Mutational analysis of a minibinder against a clostridial phospholipase C family protein

A glutamate lodged among leucine, valine and isoleucine side chains marked the site studied here, on a zinc-dependent phospholipase C family protein from Clostridia. The binder was a helical protein of 65 residues. All structures and changes in binding came from computation, and none was measured.

Target sequence: MPNISTHINFLRILKNKYFNELDINFLTLGSIAPNYYIIFNDMTKGCLSHFKEDSSKKCDLTKFKLNLSNKKLNYLEKSFAIGYYTHLWLDNYFDENIERLFISEYNIQYLEYHVIINENIKNYDLKLIVDFISQINIIDSSFTDFLPIKLNKSISIFNDFKYKCLNKNFSTACPIILNENDYIKFINRCSDVFLKEYNSESIIKLIR

Starting binder: MDFKEYANASPEEKLKVLEYIIERLKDWTDDKDEVDELLKILKSVGKNDEESDKFINYVERILAM

Backbone model:
Amino acid sequence: MPNISTHINFLRILKNKYFNELDINFLTLGSIAPNYYIIFNDMTKGCLSHFKEDSSKKCDLTKFKLNLSNKKLNYLEKSFAIGYYTHLWLDNYFDENIERLFISEYNIQYLEYHVIINENIKNYDLKLIVDFISQINIIDSSFTDFLPIKLNKSISIFNDFKYKCLNKNFSTACPIILNENDYIKFINRCSDVFLKEYNSESIIKLIR
Amino acid sequence: MDFKEYANASPEEKLKVLEYIIERLKDWTDDKDEVDELLKILKSVGKNDEESDKFINYVERILAM
């Protein structure tokens, strides 16, 4: 499962390629919103916010689209919804594809793999997103709840994340399973696949 | 550090590396007691699948930030 830093890095790449017409603040808030309940140890509500039947299943992108199909969204709500969709999509794609990069002949436990690779990815993301995060300015706003996560909850976790991202010291004592160049290639491939599917998917109608 | 060096290290040296990485999670969470619980679980990993799943869930939750 990708971290908040990974969802923001993915969004940074997508924003540079296609999302010029969307509100960057609400797009970013949407991209991290699904993780609120997981962060606060409510896995049942975390499954609901991810449109999952249970923690072992994929995010149901069809159910997400159906949830929005008859709603009229304003500009900010559309930006939040698109960000939210990018989160769900990346959760699905990332989990299916990231582990294929690290097939190793070495005798390593799955748990060691998870600890080390999550640290590799986080360190790369944090370096890449500093400038993007610095330009995000959250103005107190409200809109009707139309997704499982309220706007103020997403603002709360973003503000905490931004503070830590801009003020923390990086650790450099981690072994490298995934080198930076291979990670950059992977996350850029994620964006290319997403944009191909996004342009052909009914979600485009929501931003119109 | 080279991953090949890590992969061929003794179990004790591997544990030290993992403990170091997990200790750094305290920089990302205000719930430092939860990181200490994660360190306790790390020492039991590989003894049963339930403890391994519990450990992965804790790591994912903390890193979700």

Each design was compared with the parent sequence, meaning the best found up to that point. All mutations were in the binder.

The first design combined Y6N and V17M. In helix 1, Tyr6 hydrogen-bonded to that target glutamate, Glu112, and lay against Ile116 and Pro175; Val17, in helix 2, also met Pro175. The result was likely a far poorer binder than the parent sequence. No reliable pose emerged, possibly because asparagine could not replace the ring's reach and nonpolar surface.

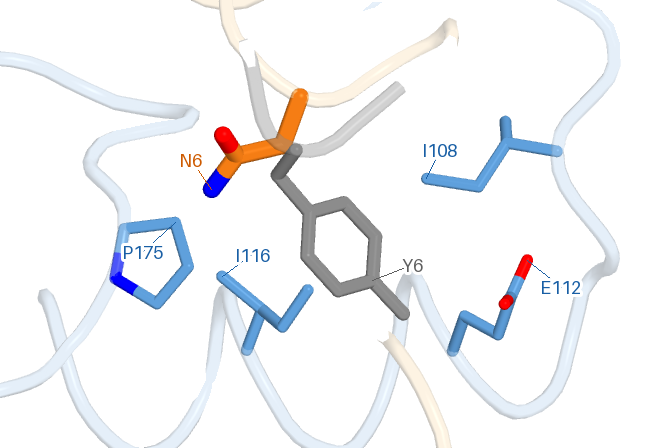
Y6N laid onto the parent pose near target Glu112, Ile116 and Pro175, with the old side chain gray, the new one orange and target residues blue. Only one of the repeated predictions is pictured each time, with dashes for its possible hydrogen bonds; the description keeps to bonds found in a majority of the models.

Y6K came with D30G and L63F, replacing the same tyrosine, a loop aspartate that grazed target Lys164, and a helix 4 leucine resting on Asn118. The expectation was that they weakened binding greatly. The binder could not be placed with confidence, leaving loss of the tyrosine a plausible but unisolated cause.

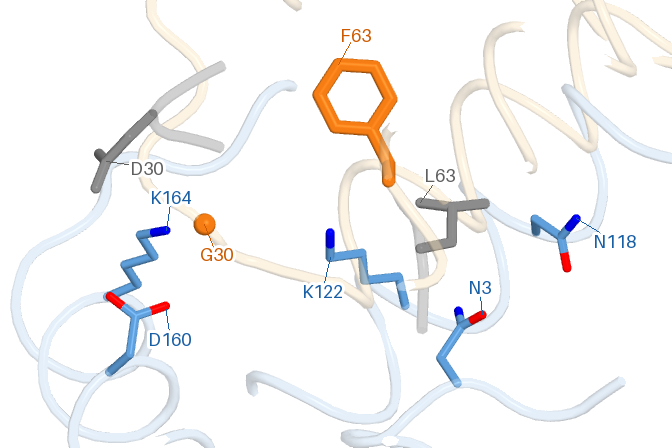
L63F and D30G laid onto the parent pose near target Asn118, Lys122 and Lys164.

W28E, E60G and R61T followed. Trp28, in helix 2, sat against target Lys122, Leu126, Phe161 and Lys164; in helix 4, Glu60 met target Met1, and Arg61 touched Ile38 and Ile39 and hydrogen-bonded to Asn41. With these mutations in place, predicted binding fell. The pose was uncertain, but glutamate would suit the tryptophan's largely nonpolar surroundings poorly, and glycine tends to destabilize helices.

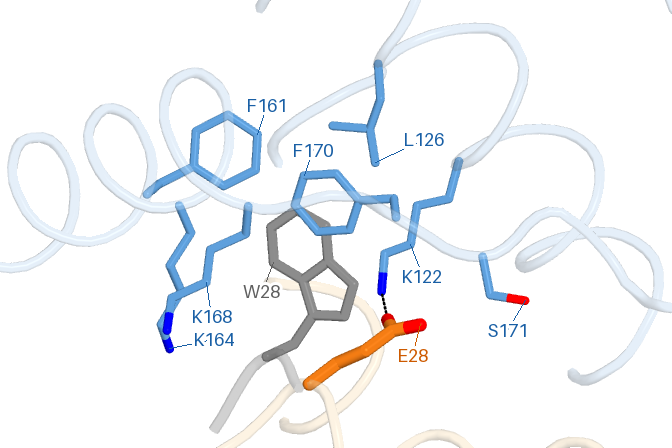
W28E with target Lys122, Leu126, Phe161 and Lys164.

F3I and L63S altered the helix 1 phenylalanine lying against target Tyr106, Ile108 and Ile177, and the leucine on Asn118. This was likely a better binder, and it became the parent sequence. Ile3 kept the same partners, Ser63 only brushed the target, and binder Ala7 gained contact with Ile108. The smaller residue at position 3 may have let helix 1 settle closer, although either mutation could have been responsible.

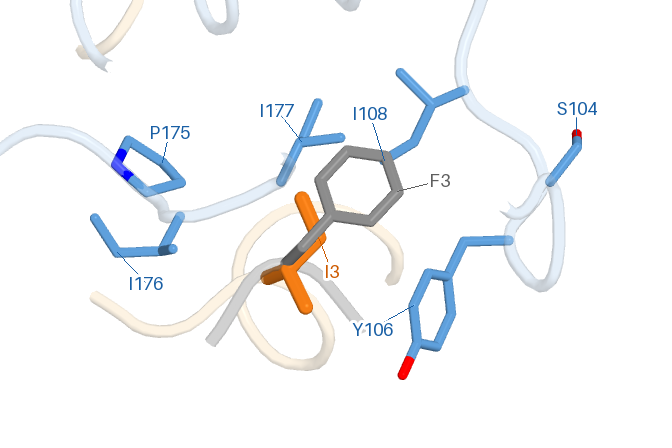
F3I with target Tyr106, Ile108 and Ile177.

Y6R was paired with I22T. Tyr6 now also touched target Ile108, while Ile22, in helix 2, grazed Val115. The pair was expected to weaken binding sharply, and the parent sequence was kept. No dependable pose was found. Arginine could in principle pair with Glu112, but probably could not cover the neighboring isoleucines as a ring did.

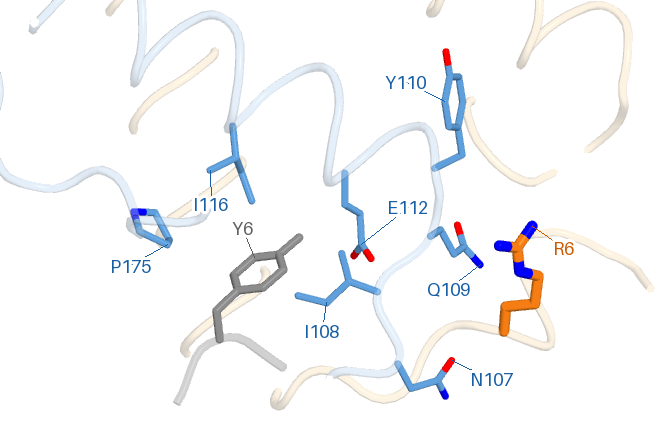
Y6R laid onto the parent pose near target Ile108, Glu112 and Ile116.

K14E, S52G and E60Q changed residues with only slight contacts: Lys14 of helix 2 with target Asn107 and Glu112, Ser52 of helix 4 with Leu111, and Glu60 with Met1 and His114. With them, modelled binding dropped steeply. Glu14 placed a negative charge beside Glu112, and binder Arg61 lost its hydrogen bond to Asn41. Repulsion probably contributed, as might a glycine within a helix.

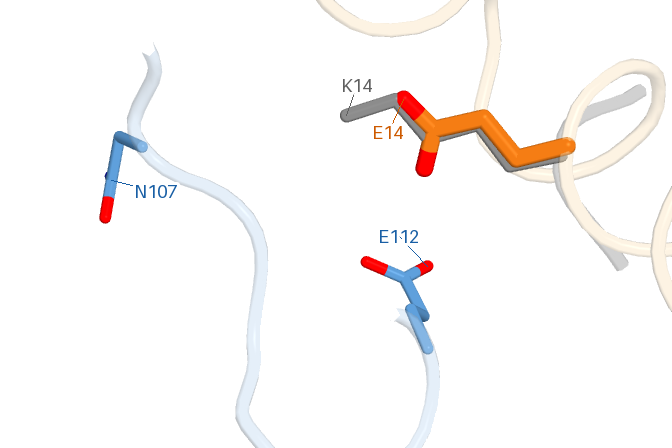
K14E with target Asn107 and Glu112.

A7M and D30N replaced the alanine against target Tyr106 and Ile108 and the aspartate close to the like-charged Asp160. The design was likely a poorer binder than its parent. Met7 retained only Ile108, and binder Lys4 and Tyr6 also lost contacts. Methionine may have crowded helix 1, outweighing any relief of repulsion at position 30.

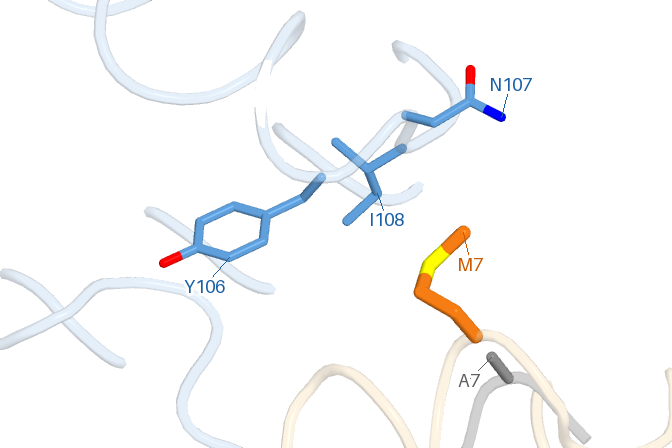
A7M with target Tyr106, Asn107 and Ile108.

Y6V, F55I and M65I involved the tyrosine at target Glu112, a helix 4 phenylalanine on Leu111 and Val115, and the terminal methionine on Ile39. The prediction was that they weakened binding severely. Val6 made no lasting contact, Ile55 lost Val115, and Ile65 kept Ile39. Hydrophobic character alone seemed insufficient where an aromatic side chain had provided reach.

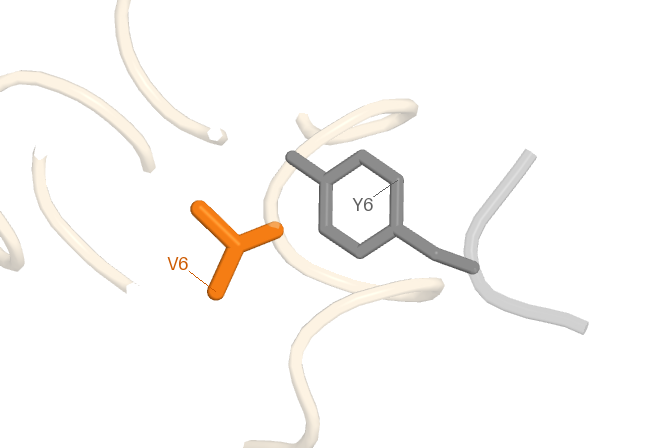
Y6V, with the parent binder laid onto the new pose.

D30P, V59N and A64I were introduced together. Asp30 lay near target Asp160, while in helix 4 Val59 rested on His114 and the Ala64 backbone hydrogen-bonded to Asn35. With these in place, predicted binding rose substantially, and all three entered the parent sequence. Pro30 settled against target Ile39 and Phe40, and Asn59 made only light contacts. Ile64 reached Met1, Asn35, Ile38 and Ile39 and formed a backbone hydrogen bond with Ile4. Covering this nonpolar patch while removing a repulsive charge plausibly explained the gain, though no mutation was tested alone.

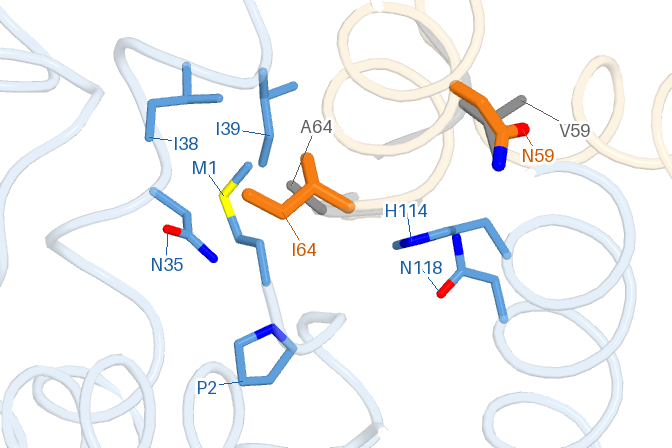
A64I and V59N with target Met1, Asn35, Ile38, Ile39, His114 and Asn118.

S52N, N59K and E60Q all fell in helix 4, where Ser52 grazed target Leu111, Asn59 brushed His114, Val115 and Asn118, and Glu60 now hydrogen-bonded to His114. This was likely a much poorer binder. Lys59 formed a salt bridge with target Glu119, but binder Arg24 lost its own, and Gln60 no longer bonded to His114. The lysine may simply have displaced an existing partner.

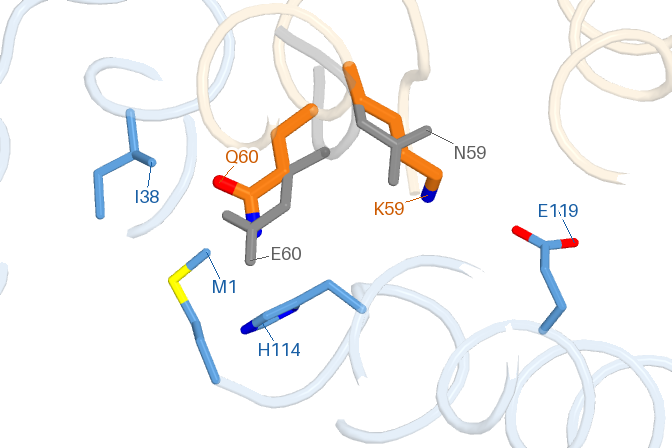
N59K and E60Q with target His114 and Glu119, the parent binder laid onto the new pose.

Y20I and D27N modified helix 2, where Tyr20 lay on target Pro175 and the Asp27 backbone bonded to Lys164. Binding was expected to remain essentially unchanged, and the parent sequence stood. Ile20 kept the Pro175 contact and Asn27 rested against Phe170, suggesting that neither original side chain was indispensable.

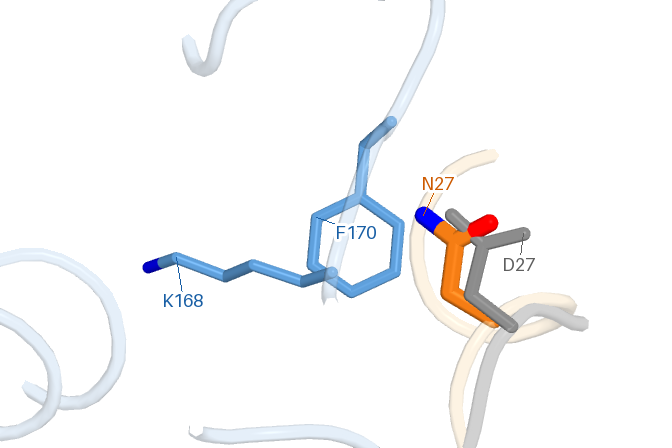
D27N with target Lys168 and Phe170.

Y20F and D27T revisited those positions alongside S63Q, which replaced a serine lightly touching target Asn3, Asn118 and Lys122. With these mutations, computed binding fell markedly. Phe20 shifted to Ala173, Thr27 only grazed Phe170, and Gln63 brushed Glu119 and Lys122, while binder Arg24 lost its salt bridge. Glutamine may have disturbed that pairing, though threonine is also a poor helix former.

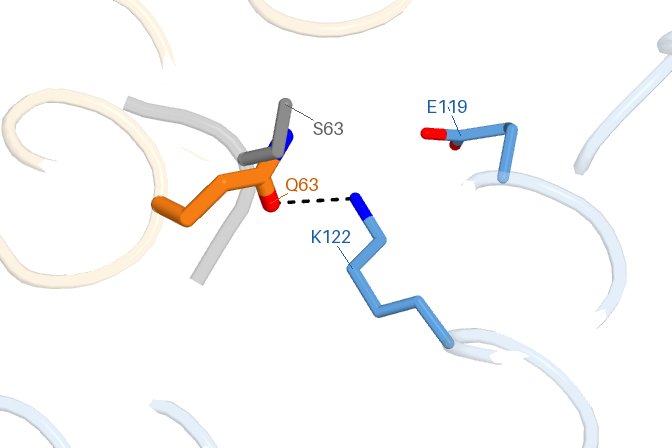
S63Q with target Glu119 and Lys122, the parent binder laid onto the new pose.

Y6E and E60L exchanged the residues hydrogen-bonded to target Glu112 and His114, respectively. The design was likely far poorer in binding than its parent. No trustworthy pose was obtained, but a glutamate facing Glu112 would be repelled, and a leucine side chain could not hydrogen-bond to the histidine.

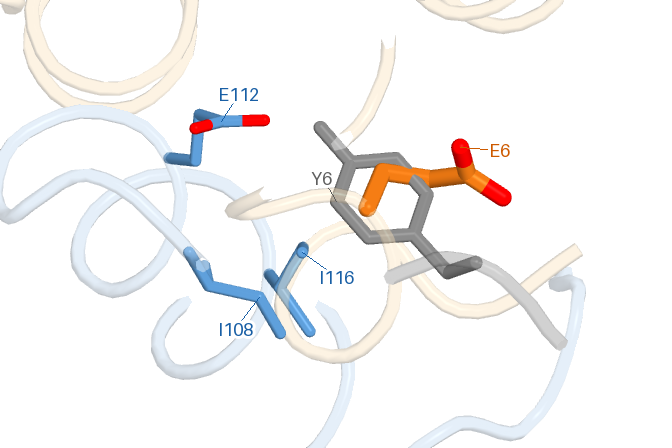
Y6E laid onto the parent pose near target Ile108, Glu112 and Ile116.

K14R was combined with M65I. Lys14 by now formed a salt bridge with target Glu112 and bonded to the Asn107 backbone; Met65 touched Ile4, Ile39, Asp160 and Phe161. The pair was predicted to leave binding about level and was not adopted. Arg14 preserved the salt bridge, suggesting that either positive residue could serve. Ile65 kept only Ile39, and the contacts did not explain why this cost so little.

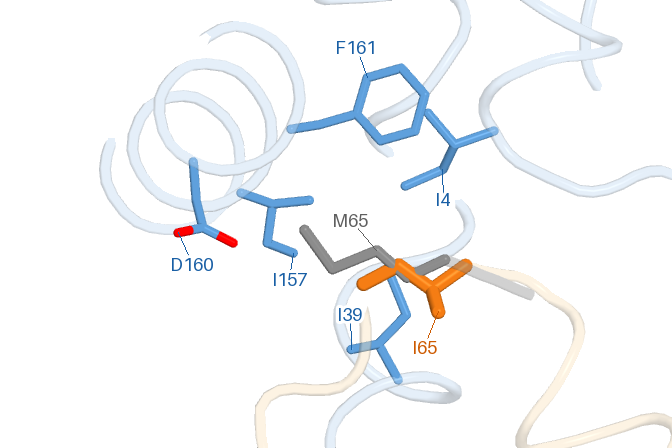
M65I with target Ile4, Ile39, Asp160 and Phe161.

D27G, P30M and N59M replaced the aspartate whose backbone bonded to target Lys164, the proline on Ile39 and Phe40, and the asparagine near His114. With them in place, predicted binding fell a long way. Gly27 scarcely reached Lys164 and Met30 had no stable partner, although Met59 gained a hold on Val115. Adding glycine and removing proline may have loosened the end of helix 2 and its loop.

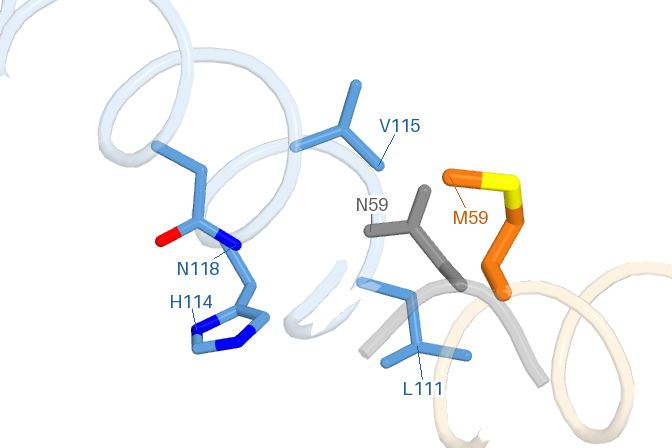
N59M with target Leu111, His114, Val115 and Asn118.

R24K and P30A changed the same proline and the helix 2 arginine that paired with target Glu119 and bonded to the Ala173 backbone. This was likely a much poorer binder than the parent sequence. Neither new residue held a steady contact, and binder Trp28 lost its grip on Lys122 and its backbone bond to Lys164. Arginine's branched end and proline's rigidity may both have mattered.

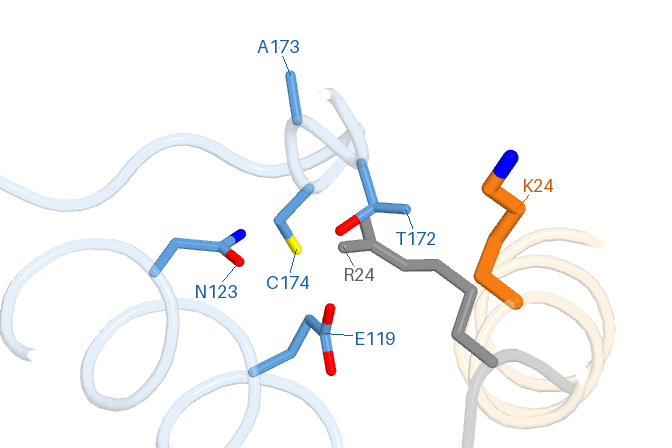
R24K with target Glu119 and Ala173.

The best design overall was the ninth, carrying F3I, D30P, V59N, L63S and A64I. It was predicted, with a confident interface, to bind far better than the starting sequence.

Final binder: MDIKEYANASPEEKLKVLEYIIERLKDWTPDKDEVDELLKILKSVGKNDEESDKFINYNERISIM

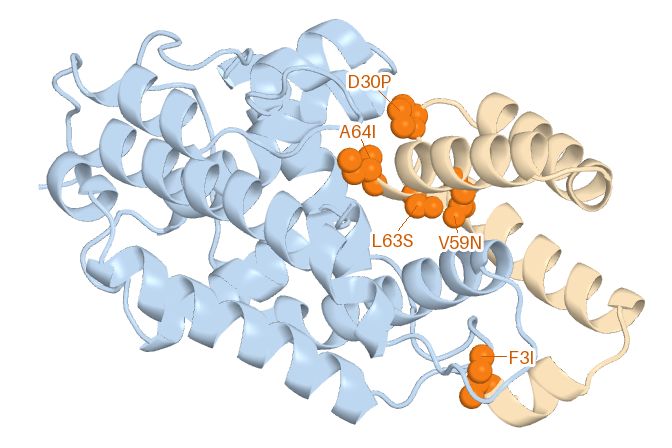
The final complex, with the target pale blue, the binder pale orange and side chains differing from the start as orange spheres.

Because mutations came in groups, individual preferences remained inferences. The predictions favored tyrosine at binder position 6, covering target Ile108 and Ile116 while bonding to Glu112, with lysine or arginine at 14 and isoleucine and alanine at 3 and 7. They favored arginine at 24 for target Glu119, tryptophan at 28 against Leu126 and Phe161, and proline at 30 and isoleucine at 64 around Ile39. Along helix 4, the best design kept Phe55 on target Leu111 and Val115, Glu60 bonded to His114 and Arg61 bonded to Asn41, with small polar residues at 59 and 63. The predictions argued against replacing Tyr6, placing negative charge near target Glu112, adding bulk at 7, 59 or 63, and introducing glycine into the helices.